# Shaping a nanobody against ribosomal protein L23a

This site on ribosomal protein L23a (Boreoeutheria) posed a mixed chemical problem. Nonpolar side chains from helices and a strand lay beside charged residues and exposed backbone, so a nanobody had to cover greasy surface without stranding polar groups. All complexes here were modelled, and all binding outcomes were predicted rather than measured.

Target sequence: MKKIEDNNTLVFIVEVKANKHQIKQAVKKLYDIDVAKVNTLIRPDGEKKAYVRLTPDYDALDVANKIGII

Starting nanobody: QVQLVESGGGVVQPGRSLRLSCAASGSISSFKVLGWYRQAPGKQRELVASIATGVGITNYADSVKGRFTISRDNSKNTMYLQMNSLKPEDTAVYYCYASLNGNLIVSPDDPDAYWGQGTQVTVSS

Predicted structure:
Amino acid sequence: MKKIEDNNTLVFIVEVKANKHQIKQAVKKLYDIDVAKVNTLIRPDGEKKAYVRLTPDYDALDVANKIGII
Amino acid sequence: QVQLVESGGGVVQPGRSLRLSCAASGSISSFKVLGWYRQAPGKQRELVASIATGVGITNYADSVKGRFTISRDNSKNTMYLQMNSLKPEDTAVYYCYASLNGNLIVSPDDPDAYWGQGTQVTVSS
């Protein structure tokens, strides 16, 4: 599964009931990073994916390595 | 001091299901990541599934995605691994873990990680 997308963006699987605000706050608090924008989609299989764009101060590849998703 | 105790392992036929439980002596809400690793004979311990606190950020090994589901119940200080459509390749000792940092992949040497004793799962006809 792809964990990094273009435009400084991390991809997470999250619980379906989580909204964009909750995801933004959770990622900021859990990983101590700034989030520019969150987009979500629900896959046909019922999984919710969160696309979390980081601010320019943070590099998605560096963060992904630090937290162990790549 | 935190102690983790796995249960629910056993011997089952291919295609059947098992549900593993991991009970904690302390509140699991204090940990940032909970998860399961497994180790088959002659192989290295590998990640099976993990879940971070908050909005339920999850990670699954490709070999189990779609078949296994990790979950938690904070009121019971317990996490679960539902294992469906079991295959002989799933035979291993399964270890639960809990981590104080946000890393979704945890080394066995990580000082922030706590491990259970393991429960054997055997999938054989």

Numbering is sequential along each chain, not by an antibody scheme, and residues are the binder's unless marked as the target's.

At the start, CDR2 residue V55 sat against target V14, A18, Q22, I23 and A26, and I57 against target F12. V55 and T58 made backbone hydrogen bonds to target E15 and I13, respectively. K32 in CDR1 leaned on target L30, while CDR3 reached target Y31 and I67 to I69.

## CDR2 and CDR3 along the target backbone

Round 1 made the edits G56L/G102S, and the predicted outcome was a decline in binding. G56 had grazed target I13 to E15, and the G102 backbone had hydrogen-bonded to target Y31. The variant could not be placed reliably, so the cause stayed unclear.

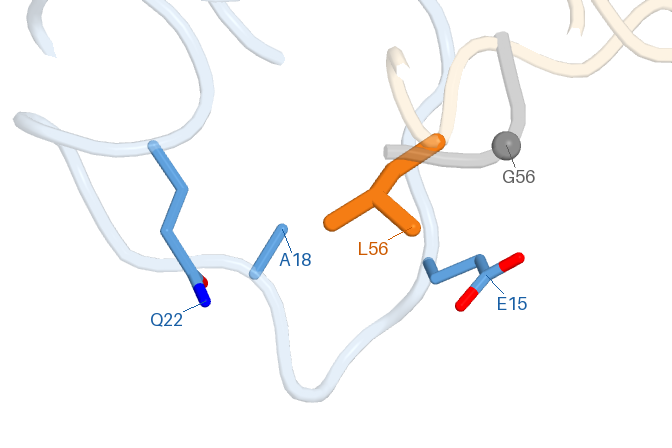
G56L near target E15, A18 and Q22, with the old side chain gray, the new one orange and target residues blue. Dashes in these pictures mark polar contacts in a single prediction; the text counts only contacts that most of the models share.

In round 2, the I57Y variant was expected to bind far more weakly than the current lead, still the starting design. Isoleucine had rested on target F12, whereas tyrosine gave no dependable pose. A large ring with a hydroxyl may have fitted this nonpolar spot poorly.

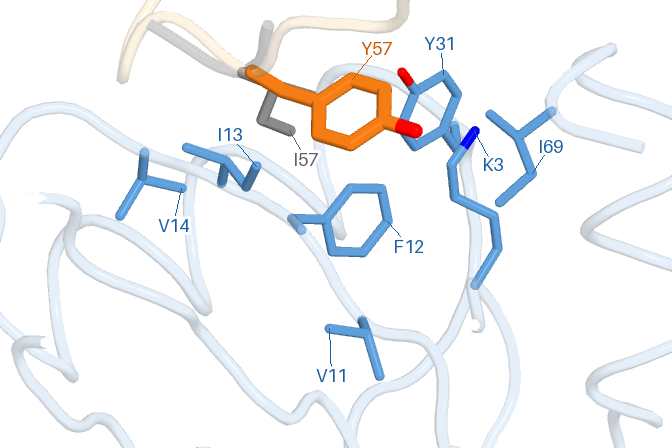
I57Y with target F12, I13, V14 and Y31.

Round 3's I57L/L104F amounted to a predicted downgrade. L57 touched target V14 as well as F12, but CDR3 position 104 left target I67 and I69 for target K29 and L30. The binder moved, breaking T58's backbone bond to target I13.

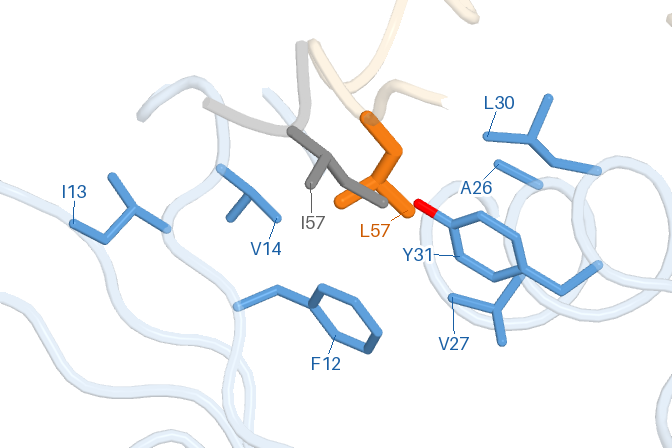
I57L with target F12, V14 and L30.

Round 4 brought N101R/L104F/D112N, and predicted binding improved, making this the current lead. Like leucine, F104 bonded to the backbone of target I67 and lay against target I69. Positions 101 and 112 had no lasting target contact before or after. Elsewhere, A52 met target L30 and N103 bonded to the backbone of target K66. No single edit could be credited.

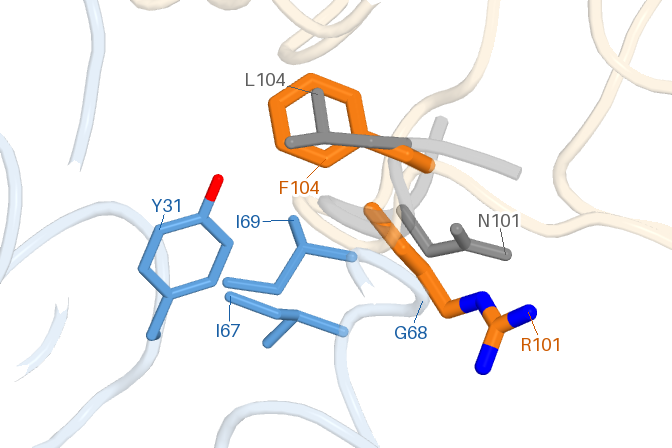
L104F and N101R with target Y31, I67, G68 and I69.

In round 5, the G54I variant was predicted to bind more weakly than the current lead. This CDR2 glycine had only brushed target E15. Isoleucine reached target A26, but V55 lost target V14 and I23, and A52 lost target L30. In this pose, the added bulk apparently disturbed its neighbors.

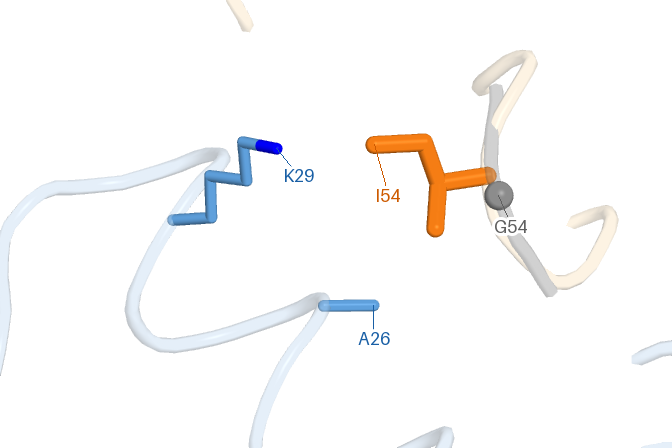
G54I with target A26 and K29.

Round 6's G56R/G102N/N103H counted as a large downgrade in modelled binding. The old residues had hydrogen-bonded to target E15, Y31 and K66, respectively. No trustworthy pose emerged to show which replacement mattered.

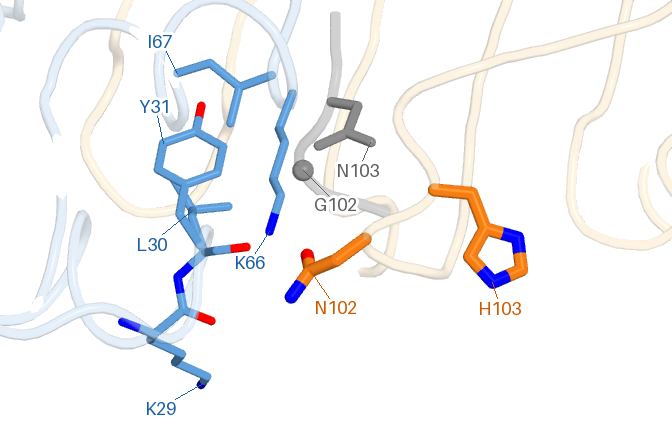
G102N and N103H, laid onto the earlier design's pose, with target Y31, K66 and I67.

Round 7 introduced G56T/N59D/G102D, and computed binding declined. T56 still bonded to target E15, D59 traded target K3 for target M1 and Y31, and D102 lay against target K29 instead of bonding to target Y31. The binder shifted, bringing framework residues onto target I69 and I70 but breaking V55's backbone bond to target E15, seemingly a poor exchange.

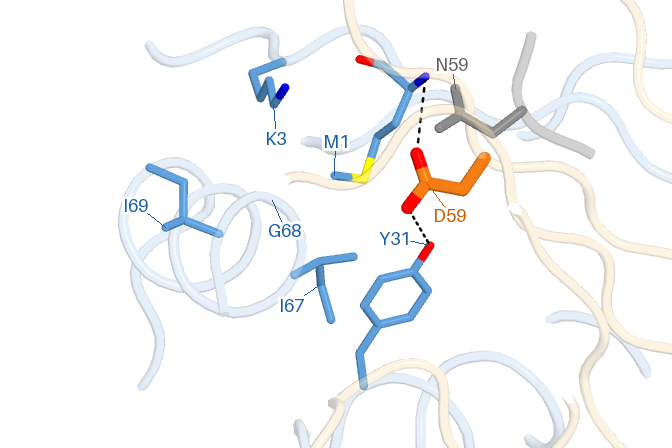
N59D with target M1, K3 and Y31.

## The helix face around target L30

In round 8, the K32Y variant was expected to bind far more weakly than the current lead. Lysine had pressed against target L30, whereas tyrosine only skimmed target K29. The pose moved, and although R72 gained a salt bridge to target E15, CDR2 lost hydrogen bonds to target I13 and K3. Perhaps the rigid ring could not follow lysine's flexible path.

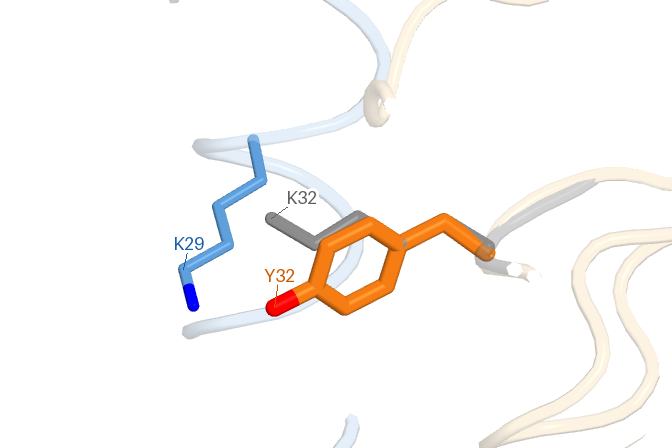
K32Y with target K29, the old binder laid onto the new pose.

Round 9's G102L amounted to a predicted upgrade and became the current lead. Glycine's backbone bond to target Y31 gave way to leucine packing against target A26, K29 and L30. Covering this helix face, plausibly including the hydrocarbon part of the lysine, probably supplied the gain.

The binder also resettled. I57 added target V14 and L30, F104 now lay on target L30 and Y31, and framework K65 bonded to the backbone of target G68. Meanwhile K32 lost target L30, V55 lost target V14, and T58 lost its bond to target I13.

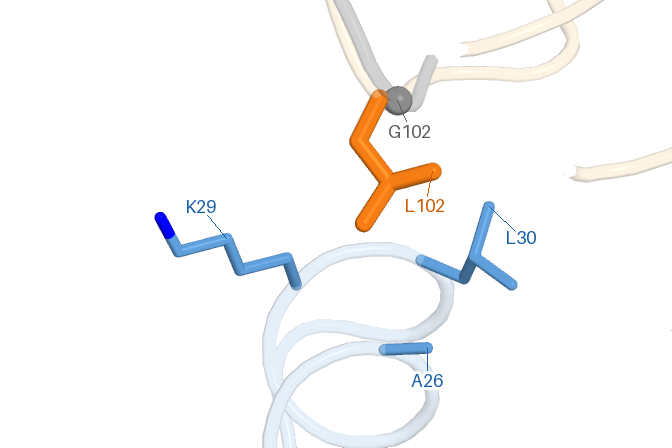
G102L with target A26, K29 and L30, the old binder laid onto the new pose.

Round 10 made the edits I57L/L102V, and predicted binding fell sharply. The old side chains had both touched target L30, and the variant had no reliable pose. Both replacements remained nonpolar, suggesting that branching or reach mattered at one or both positions.

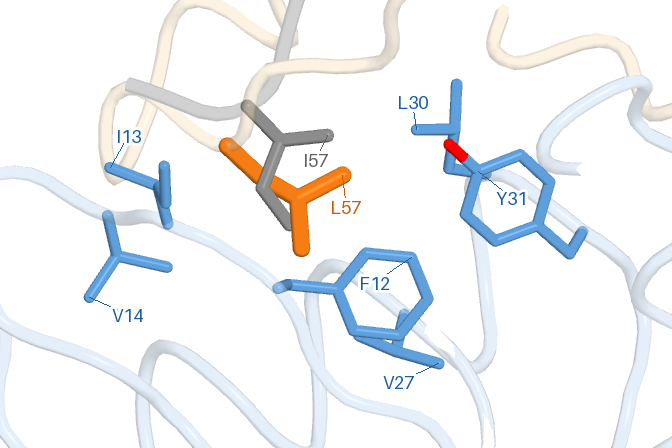
I57L with target F12, V14, V27 and L30.

In round 11, the L100S/L102G/N112D variant was predicted to bind far more weakly than the current lead. Positions 100 and 112 made no steady contact in either form, while G102 only grazed target L30, Y31 and I67. Several starting contacts returned, but I57 lost target V14 and L30. Removing the leucine at 102 was the likeliest cause, though it was not isolated.

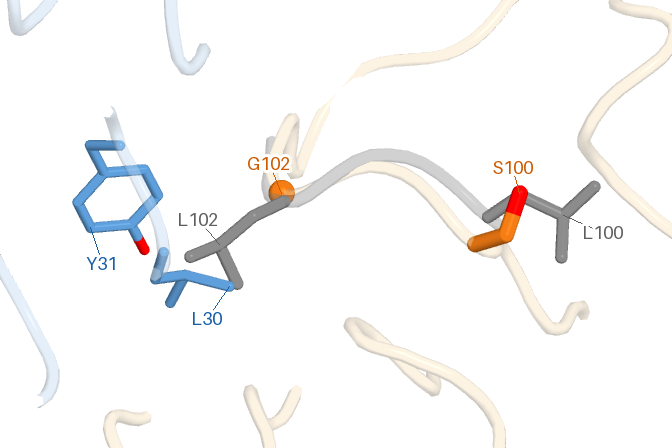
L102G and L100S with target L30 and Y31, the old binder laid onto the new pose.

Round 12's V55I/L102G/N103R counted as a large predicted downgrade. I55 kept valine's contacts, and R103 bonded to the backbone of target N65 and K66, where asparagine had merely brushed target L30. Yet G102 again gave up the helix packing and the pose slid back, which the new hydrogen bonds apparently could not offset.

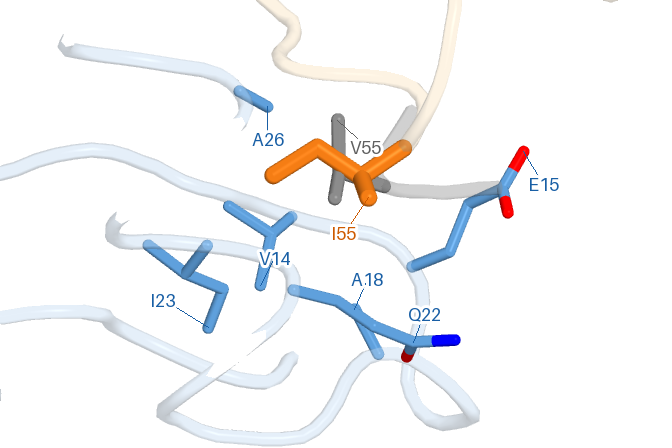
V55I with target E15, A18, Q22, I23 and A26.

## The patch around target Q22 and the CDR3 flank

Round 13 brought G54I/V55I, and the computed outcome was a decline in binding. I54 touched the target only lightly, as glycine had, and I55 kept valine's partners, while I57 lost target L30. The extra bulk seemed to add little and to loosen nearby packing.

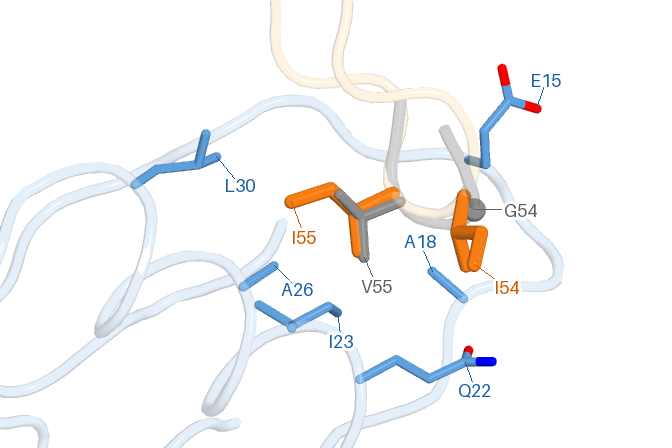
V55I and G54I with target E15, A18, Q22 and A26.

In round 14, the I57P/L102F/F104Y variant was expected to bind far more weakly than the current lead. All three old residues had converged on target L30, and no credible pose remained. Proline's backbone constraint, phenylalanine's bulk or tyrosine's hydroxyl could each have disrupted that cluster.

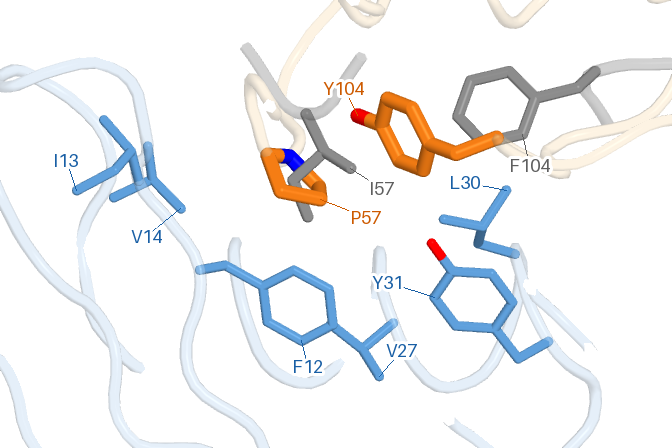
I57P and F104Y with target F12, V14, L30 and Y31.

Round 15's G54I/N103R amounted to a predicted upgrade and became the current lead. I54 settled against target Q22, where glycine had only grazed target E15 and A18. R103, like asparagine, just skimmed target L30. The new packing may have helped, but G54I had fared worse in rounds 5 and 13, so the credit belonged to the pair in this pose.

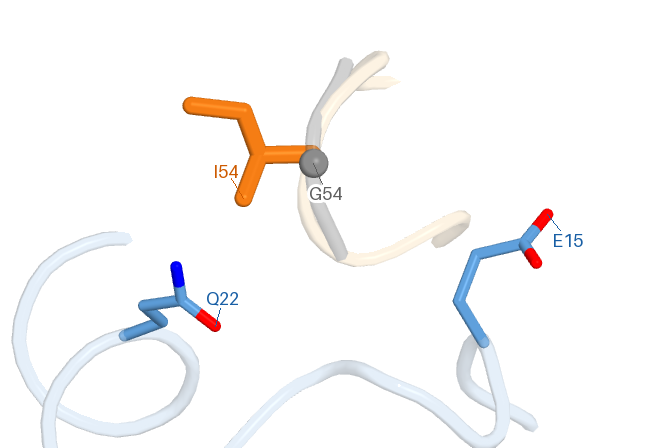
G54I with target E15 and Q22.

Round 16 introduced I105F, and predicted binding was essentially unchanged, so the edit was not kept. Neither side chain at this CDR3 position held a steady target contact. R103 gained a salt bridge to target D32 without evident benefit.

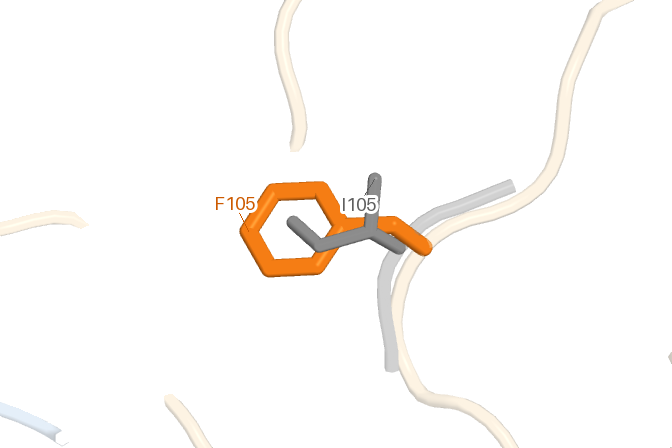
I105F, with no target residue close enough to be drawn.

## The interface as a whole

The best design was the one from round 15, carrying G54I/N101R/G102L/N103R/L104F/D112N. It was predicted to bind far better than the start, and its interface was modelled with confidence.

Final nanobody: QVQLVESGGGVVQPGRSLRLSCAASGSISSFKVLGWYRQAPGKQRELVASIATIVGITNYADSVKGRFTISRDNSKNTMYLQMNSLKPEDTAVYYCYASLRLRFIVSPDDPNAYWGQGTQVTVSS

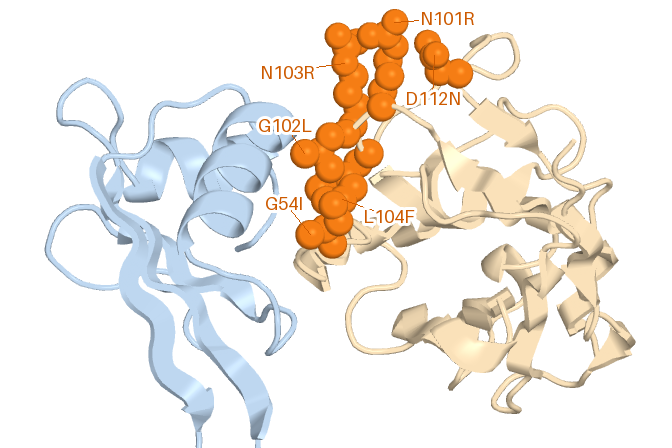
The whole final complex, with the target pale blue, the binder pale orange and side chains that differ from the start as orange spheres.

The predictions favored a closely fitted nonpolar cluster around target L30. That meant a β-branched isoleucine at 57, also covering target F12 and V14, a leucine at 102 reaching target A26 and K29, and a nonpolar side chain at 104, here phenylalanine, against target Y31. Beside it, they favored a compact valine at 55, bonded through its backbone to target E15, with I54 on target Q22 when paired with R103. The framework supplied polar links, from R72 to target E15 and from K65 to target G68.

They argued against tyrosine at 32 or 57. Variants that replaced G56, enlarged V55, put leucine or proline at 57, or gave 102 a side chain other than leucine also fared worse, though always alongside other edits. Overall, they favored preserving the shape of this packing over adding bulk or hydrogen bonds at its expense.